# An antibody Fv against a DUF1573 domain protein

Our target is a DUF1573 domain-containing protein from Sphingobacteriaceae: MKNIILIITFFTILSQQFPTLEFDKKIYDFKKIKPNTTVTATFKLTNKSNKVPLIIYSVSTTCGCTTAKAPKIIKPSQSDFIIIKFDSRGYNGLINKDIVVITNTKNEYDKLTIKGNVSN

Our starting binder is an antibody Fv: VH: QVQLQQPGAELVRPGASVKLSCKASGYTSDIYFMNWFKQRPDQGLEWIGRIMPIIDITHYNQKFKDKAILTVDRSSSTAYMQLSSLTSEDSAVYYCTREEAGVNTITGMAYWGQGTSVTVSS VL: DVVMTQTPLSLPVSLGDQASISCRSSQTLDPILSAFFLHWYLQKPGQSPKLLIYKASNRASGVPDRFSGSGSGTDFTLKISRVEAEDLGVYFCSQDLISSATFGGGTKLEIK

Computed backbone of the complex, before any changes:
Amino acid sequence: MKNIILIITFFTILSQQFPTLEFDKKIYDFKKIKPNTTVTATFKLTNKSNKVPLIIYSVSTTCGCTTAKAPKIIKPSQSDFIIIKFDSRGYNGLINKDIVVITNTKNEYDKLTIKGNVSN
Amino acid sequence: QVQLQQPGAELVRPGASVKLSCKASGYTSDIYFMNWFKQRPDQGLEWIGRIMPIIDITHYNQKFKDKAILTVDRSSSTAYMQLSSLTSEDSAVYYCTREEAGVNTITGMAYWGQGTSVTVSS
Amino acid sequence: DVVMTQTPLSLPVSLGDQASISCRSSQTLDPILSAFFLHWYLQKPGQSPKLLIYKASNRASGVPDRFSGSGSGTDFTLKISRVEAEDLGVYFCSQDLISSATFGGGTKLEIK
Repeated sequence: MKNIILIITFFTILSQQFPTLEFDKKIYDFKKIKPNTTVTATFKLTNKSNKVPLIIYSVSTTCGCTTAKAPKIIKPSQSDFIIIKFDSRGYNGLINKDIVVITNTKNEYDKLTIKGNVSN
Repeated sequence: QVQLQQPGAELVRPGASVKLSCKASGYTSDIYFMNWFKQRPDQGLEWIGRIMPIIDITHYNQKFKDKAILTVDRSSSTAYMQLSSLTSEDSAVYYCTREEAGVNTITGMAYWGQGTSVTVSS
Repeated sequence: DVVMTQTPLSLPVSLGDQASISCRSSQTLDPILSAFFLHWYLQKPGQSPKLLIYKASNRASGVPDRFSGSGSGTDFTLKISRVEAEDLGVYFCSQDLISSATFGGGTKLEIK
């Protein structure tokens, strides 16, 4: 006696192996600093994949007032840091600087931001 | 400075395969893409695909996934593209290009080979 | 499915003219991020393409300051303030993502 109807849903999943990247934060607010001050923002990156390495292809800043240091590769399940330094020389007022991080994740890119106010 | 060397010409028969080479020199990083392009006379640039040698990841334009196979010999710094089942439609100039990875580098395809002219004739 | 549409397809000029070439992406991205993936190339007759402008507005090494790039979102422009003979050729825009690269159909800059 067959009294159970089983609905079989066929999912055709075309999957590629992508790592998952987690940031501790995507925005760093330095609040208020004086001119001729360097602030350092540290962004923690965690590769949440246990098999696929995370490759950081590019870290781009919008001007020479901002420098970046980044790892090339984050091994599975490991964490590392992107370190951004902002030099306030020549700036006054509100600051909003974007950093673009390009990786082998499915989304391919993430935006980080440093913001704050430069005033005497 | 990065330089990409390609052979100037290849003459091949219909139905055969050809393996095109692209030898790199002067680079300092293992984190990069090698790209390949097709250009027929009076036509634009068609992106065939790219390979990242360090993790052996390859991306293909769907149009070329059954035509081209990309490989790299890291010990000789040489990228290869094998084209199979050649027809007259495959007669073209083929370029290799390199994109650098890194922090605040020039992005896009900053380095181009001189191209290999492939002629498919019987 | 990104399509890069260039206009015009052919741009006849006299030497010394200003030239303007448009590139439109079919896909909307964050305006800041879209600029980071947008590049311009020049292919002179008989030569390989050369990178002119990267990240929408940055001149590559050795590119004269008469070349400038601008735009955001889906619309980008390459301008040449005073066309010289060495500027003649085909200009391509591209959107260069990791999984794909999409080039426009080209704009031929040529003498009237």

Numbering runs sequentially along each chain, and binder residues are labelled heavy or light. Every structure and binding effect here, however believable, is computed rather than measured.

The site is a patch of strands and neighbouring loops. Heavy CDR3 pairs its backbone with target Tyr57 and Val59, while heavy Phe33, Met52 and Ala101 gather around that tyrosine. The light chain covers target Val100, Ile102 and Tyr109 and hydrogen-bonds to target Glu108. Each trial starts from the best design so far, which we call the working design.

## The heavy-chain loops

We begin with lysine in place of heavy Glu99, a CDR3 residue with no lasting contact with the target. Computed binding goes down sharply, and we keep glutamate. The lysine makes no steady contact either, so the interface offers no direct explanation. Perhaps reversing the charge disturbs interactions that support the loop.

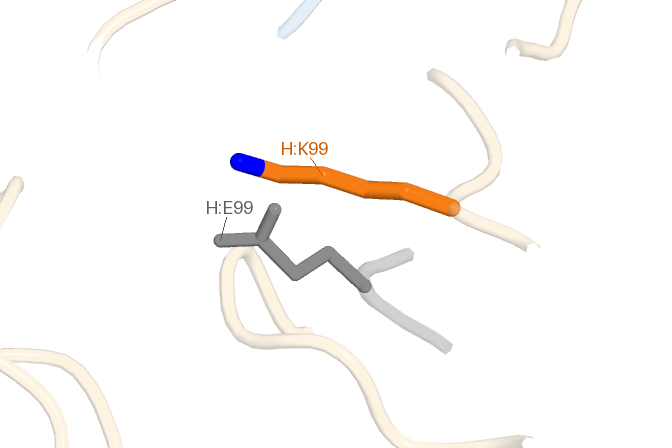
Lysine (orange) in place of heavy Glu99 (gray), with no target residue, blue in other close-ups, near enough to draw. Throughout, dashed lines are the polar contacts of just the one model drawn; the text counts only contacts that most of the models share.

The second trial puts arginine in place of heavy Ile57 and tyrosine in place of heavy His59. Neither of the old CDR2 residues steadily touches the target. The pair is predicted to improve binding, and both enter the working design. The arginine lies against target Gln16 and hydrogen-bonds to the backbone of target Gln17, while the tyrosine grazes target Asn104. A long hydrogen-bond donor plausibly reaches a loop that isoleucine cannot, but we cannot divide the credit.

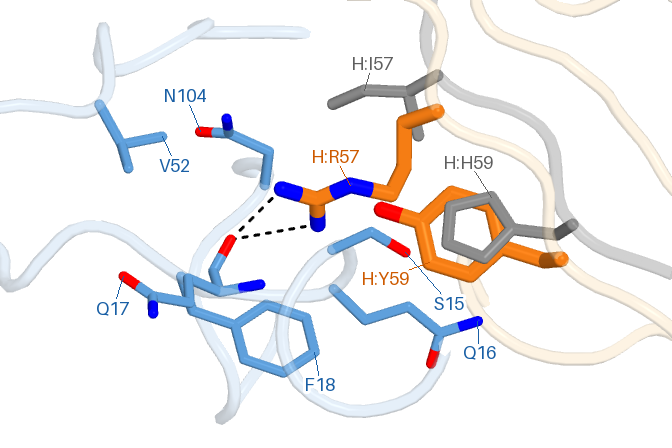
Arginine in place of heavy Ile57 and tyrosine in place of heavy His59, near target Gln16, Gln17, Phe18 and Asn104.

Next come tryptophan in place of heavy Phe33 and aspartate in place of heavy Gly102. The CDR1 phenylalanine rests on target Tyr57, and the CDR3 glycine pairs with the backbone of target Tyr57 and Val59. The variant ranks far worse and is dropped. It cannot be placed reliably on the target, so its contacts are unknown. The larger ring may crowd the tyrosine, or aspartate may spoil the close backbone approach that glycine allows.

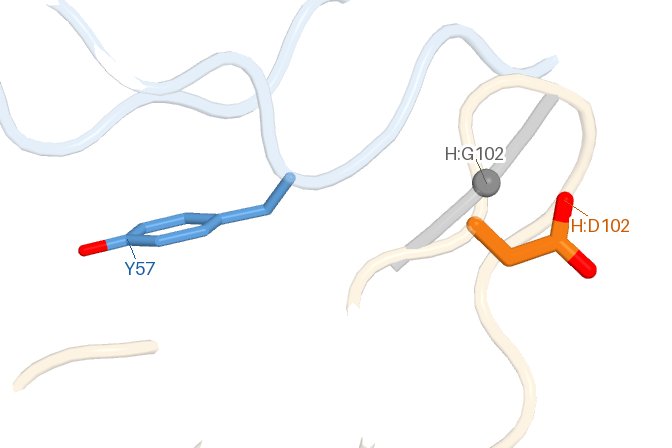
Aspartate in place of heavy Gly102, with target Tyr57.

Now consider leucine in place of heavy Ala101, whose methyl group touches target Tyr57 from CDR3. This substitution is predicted to be very harmful, so alanine stays. Leucine still meets the tyrosine, but heavy Gly102 and Asn104 lose their backbone bonds to target Val59, and light Phe36 leaves target Thr62. In this background, the added bulk seems to shift the loop off the strand.

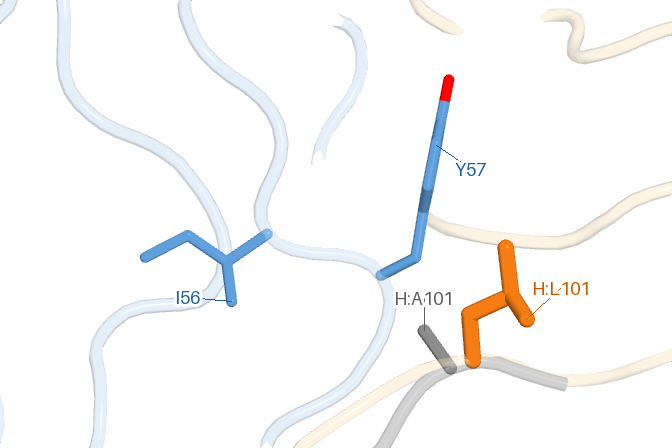
Leucine in place of heavy Ala101, beside target Ile56 and Tyr57.

The fifth trial has glutamate in place of heavy Ile55, a CDR2 residue that sits against target Ile55 and Asn104. Computed binding goes up, and we carry glutamate forward. It keeps both contacts and adds hydrogen bonds to target Tyr57 and Asn104, although heavy Met52 loses touch with target Ile55. This spot mixes nonpolar and polar groups, and glutamate probably serves both, packing with its carbon stem and accepting hydrogen bonds at its tip.

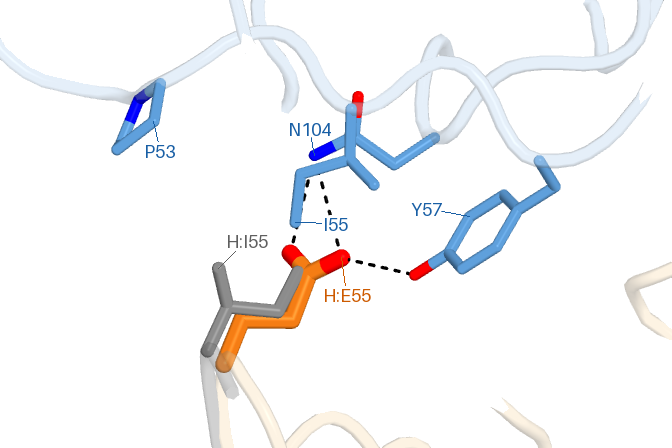
Glutamate in place of heavy Ile55, among target Pro53, Ile55, Tyr57 and Asn104.

## Light CDR3 and its heavy-chain neighbours

We cross to the light chain, with lysine in place of light Ile98. The isoleucine contacts target Ile102 and Glu108, and its backbone hydrogen-bonds to that glutamate. The substitution is predicted to weaken binding greatly and is left behind. Lysine lies along target Tyr57 and Ile102 but forms no salt bridge with target Glu108. The backbone bond disappears, and heavy Val103 comes away from target Val59. The likely cost is a lost hydrogen bond plus an unpaired charge in nonpolar surroundings.

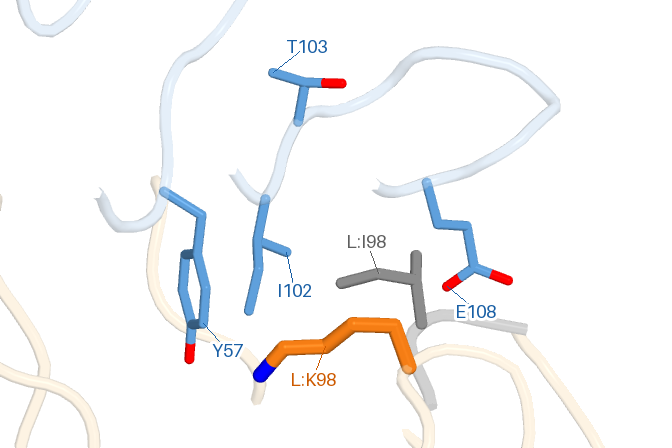
Lysine in place of light Ile98, with target Tyr57, Ile102, Thr103 and Glu108.

The seventh trial combines valine in place of that same light Ile98 with glycine in place of heavy Asp56, a CDR2 residue with no regular target partner. Together they are predicted to be harmless but bring no gain, so the working design stands. Glycine makes no steady contact. Valine trades target Ile102 for Tyr57 and preserves the backbone bond to target Glu108, which may be why it is tolerated.

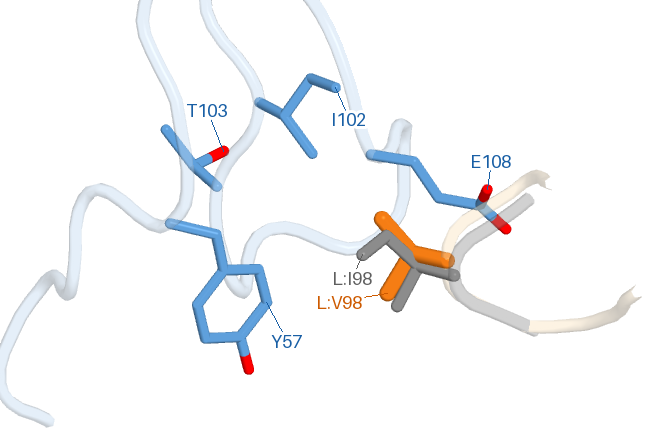
Valine in place of light Ile98, near target Tyr57, Ile102 and Glu108.

Then three CDR3 substitutions arrive together: leucine in place of heavy Ala101, valine in place of light Ile98, and valine in place of light Ala101. The heavy alanine touches target Tyr57, the isoleucine touches target Ile102 and Glu108, and the light alanine has no steady contact. The combination ranks better and becomes the working design.

Heavy Leu101 and light Val98 both meet target Tyr57, and the backbone bond to target Glu108 holds. Light Val101 stays off the target. Heavy Val103 loses its contact with target Val59, but this time the backbone pairing survives. So the leucine that ranks far worse in the fourth trial is now accommodated. The valines may make room for it, or heavy Glu55, acquired in between, may steady the arrangement. No trial isolates the cause.

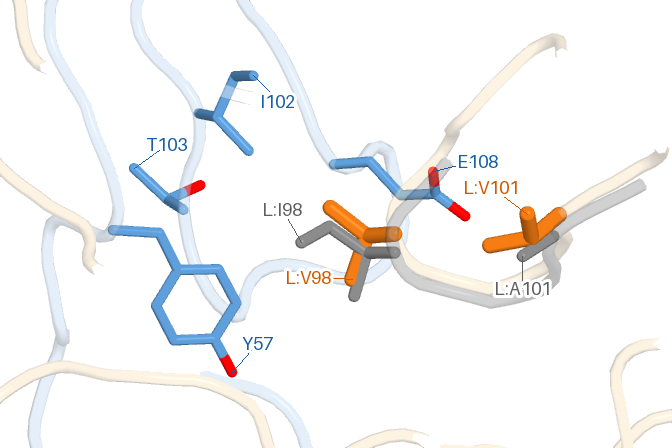
Valines in place of light Ile98 and light Ala101, with target Tyr57, Ile102 and Glu108.

## The CDR2 loops

Here we have asparagine in place of light Lys55, which only brushes target Ser60. Computed binding is about unchanged, and lysine remains. Asparagine has no lasting contact, and light Phe36 parts from target Thr62. Apparently neither lost contact matters much here.

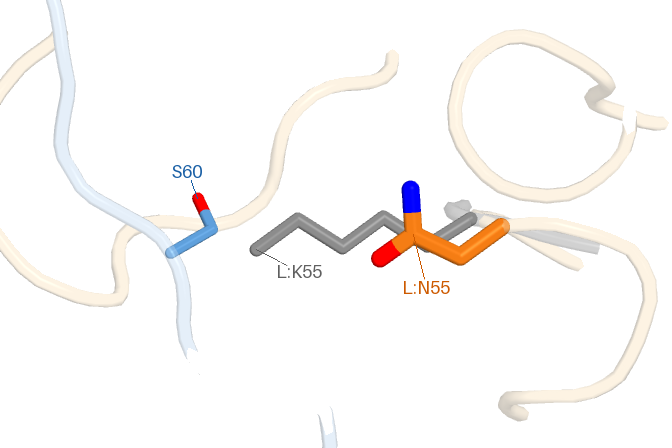
Asparagine in place of light Lys55, with target Ser60.

The tenth trial puts valine in place of heavy Thr58, whose backbone hydrogen-bonds to target Gln16. It ranks level with the working design and is not adopted. Valine, similar in shape but lacking the hydroxyl, has no steady contact. The lost bond may be worth little because water can replace it.

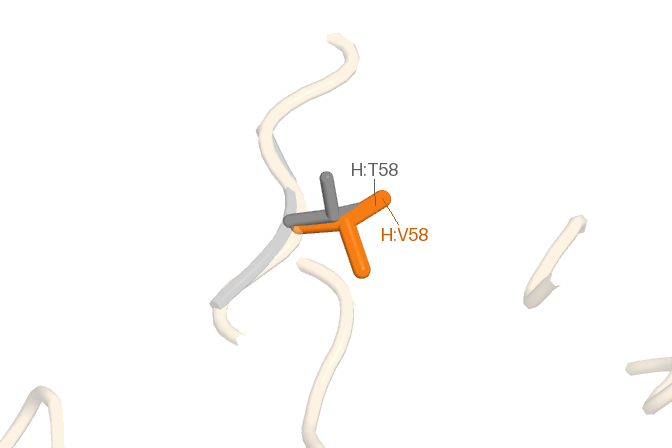
Valine in place of heavy Thr58, with no target residue close enough to show.

Next is phenylalanine in place of heavy Glu55, which contacts target Ile55 and Asn104 and hydrogen-bonds to target Tyr57 and Asn104. This is predicted to impair binding, so glutamate stays. The ring settles against target Ile55 and Ile73, and heavy Met52 regains target Ile55 as heavy Ile31 loses it. The hydrogen bonds are gone. Since isoleucine and phenylalanine both rank below glutamate, we can infer that those bonds are worth more than nonpolar packing alone.

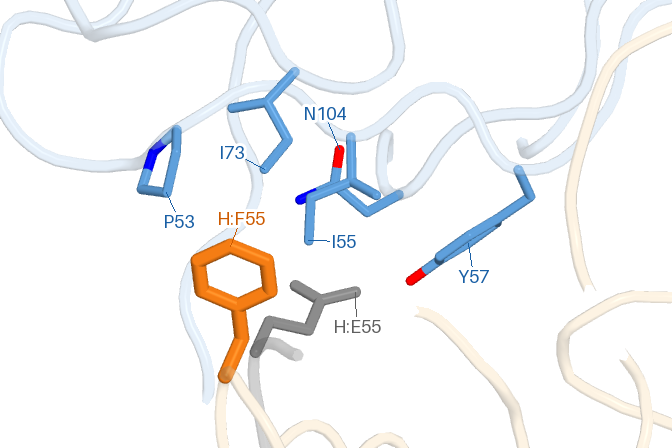
Phenylalanine in place of heavy Glu55, among target Ile55, Tyr57, Ile73 and Asn104.

## Along the target's strands

In light CDR1, we try valine in place of light Leu29, which just reaches target Tyr109. The predicted effect is neutral, and we keep leucine. Valine nestles against that tyrosine and hydrogen-bonds to it through its own backbone, while heavy Val103 recovers target Val59. The contacts do not explain why these additions bring no gain.

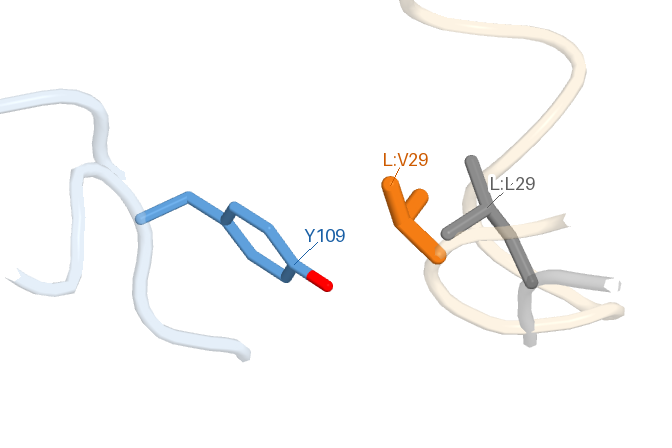
Valine in place of light Leu29, beside target Tyr109.

The thirteenth trial brings phenylalanine in place of heavy Tyr59, proline in place of heavy Gly102, and aspartate in place of light Ser99. In the working design, the tyrosine hydrogen-bonds to target Tyr57, the glycine pairs with target Tyr57 and Val59, and the serine bonds to target Glu108 through both backbone and side chain. Computed binding goes down steeply, and all three are discarded.

No dependable bound arrangement emerges, so we can only reason from chemistry. Phenylalanine lacks the hydroxyl, proline lacks the amide hydrogen needed for strand pairing, and aspartate would face another negative charge. Any of them could be responsible.

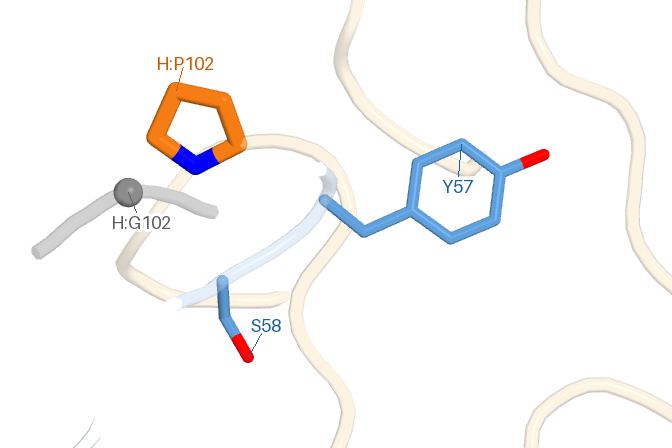
Proline in place of heavy Gly102, laid onto the earlier design's pose, with target Tyr57 and Ser58.

Now take asparagine in place of heavy Pro53, in CDR2, with tyrosine in place of heavy Ile106, in CDR3. Neither old residue consistently touches the target. The pair ranks about the same and is not carried forward. Asparagine stays clear, and tyrosine skims target Ser58 and Ser60. Heavy Asp30 gains a salt bridge with target Lys72, while heavy Ile31 loses target Ile55 and light Phe36 loses target Thr62. Gains and losses may simply cancel.

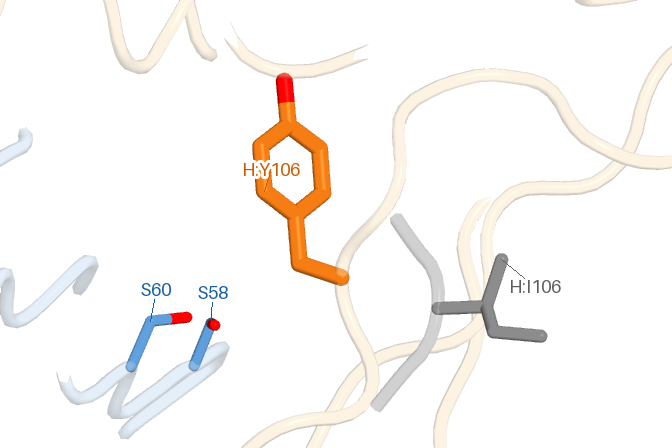
Tyrosine in place of heavy Ile106, near target Ser58 and Ser60.

## The whole interface

The best design overall comes from the eighth trial: VH: QVQLQQPGAELVRPGASVKLSCKASGYTSDIYFMNWFKQRPDQGLEWIGRIMPIEDRTYYNQKFKDKAILTVDRSSSTAYMQLSSLTSEDSAVYYCTREELGVNTITGMAYWGQGTSVTVSS VL: DVVMTQTPLSLPVSLGDQASISCRSSQTLDPILSAFFLHWYLQKPGQSPKLLIYKASNRASGVPDRFSGSGSGTDFTLKISRVEAEDLGVYFCSQDLVSSVTFGGGTKLEIK

It carries heavy Glu55, Arg57, Tyr59 and Leu101, with light Val98 and Val101. It ranks far better than the start, and its interface is predicted with confidence.

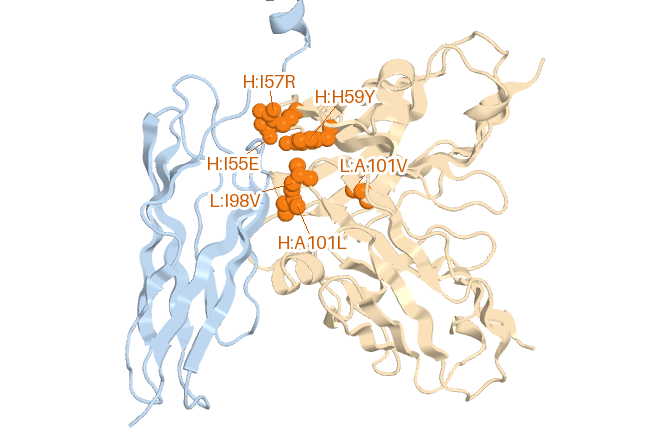
The final complex, with the target pale blue, the binder pale orange, and side chains that differ from the start as orange spheres.

So what does this target want? The predictions favor a heavy CDR3 that pairs with the backbone of target Tyr57 and Val59, here through heavy Gly102 and Asn104. They favor surrounding that tyrosine with nonpolar side chains at heavy 33, 52 and 101 and light 98, and offering it hydrogen bonds from heavy Glu55 and Tyr59. Of the adopted substitutions, only the glutamate proves helpful on its own in these predictions.

Farther out, the favored design reaches target Gln17 and Phe18 with the long side chain of heavy Arg57, and holds target Glu108 with the backbone of light Val98 and a small polar residue, light Ser99. Light Leu33, Phe36 and Phe37 cover the nonpolar patch at target Val100, Ile102 and Tyr109, and light Asp30 pairs with target Lys111, though these four go untested.

The predictions disfavor lysine at heavy 99 or light 98 and a purely nonpolar residue at heavy 55. Replacing heavy Gly102 also looks risky, although it is never tried alone. And they favor bulk at heavy 101 only in company with other substitutions, so judge that position together with its neighbours.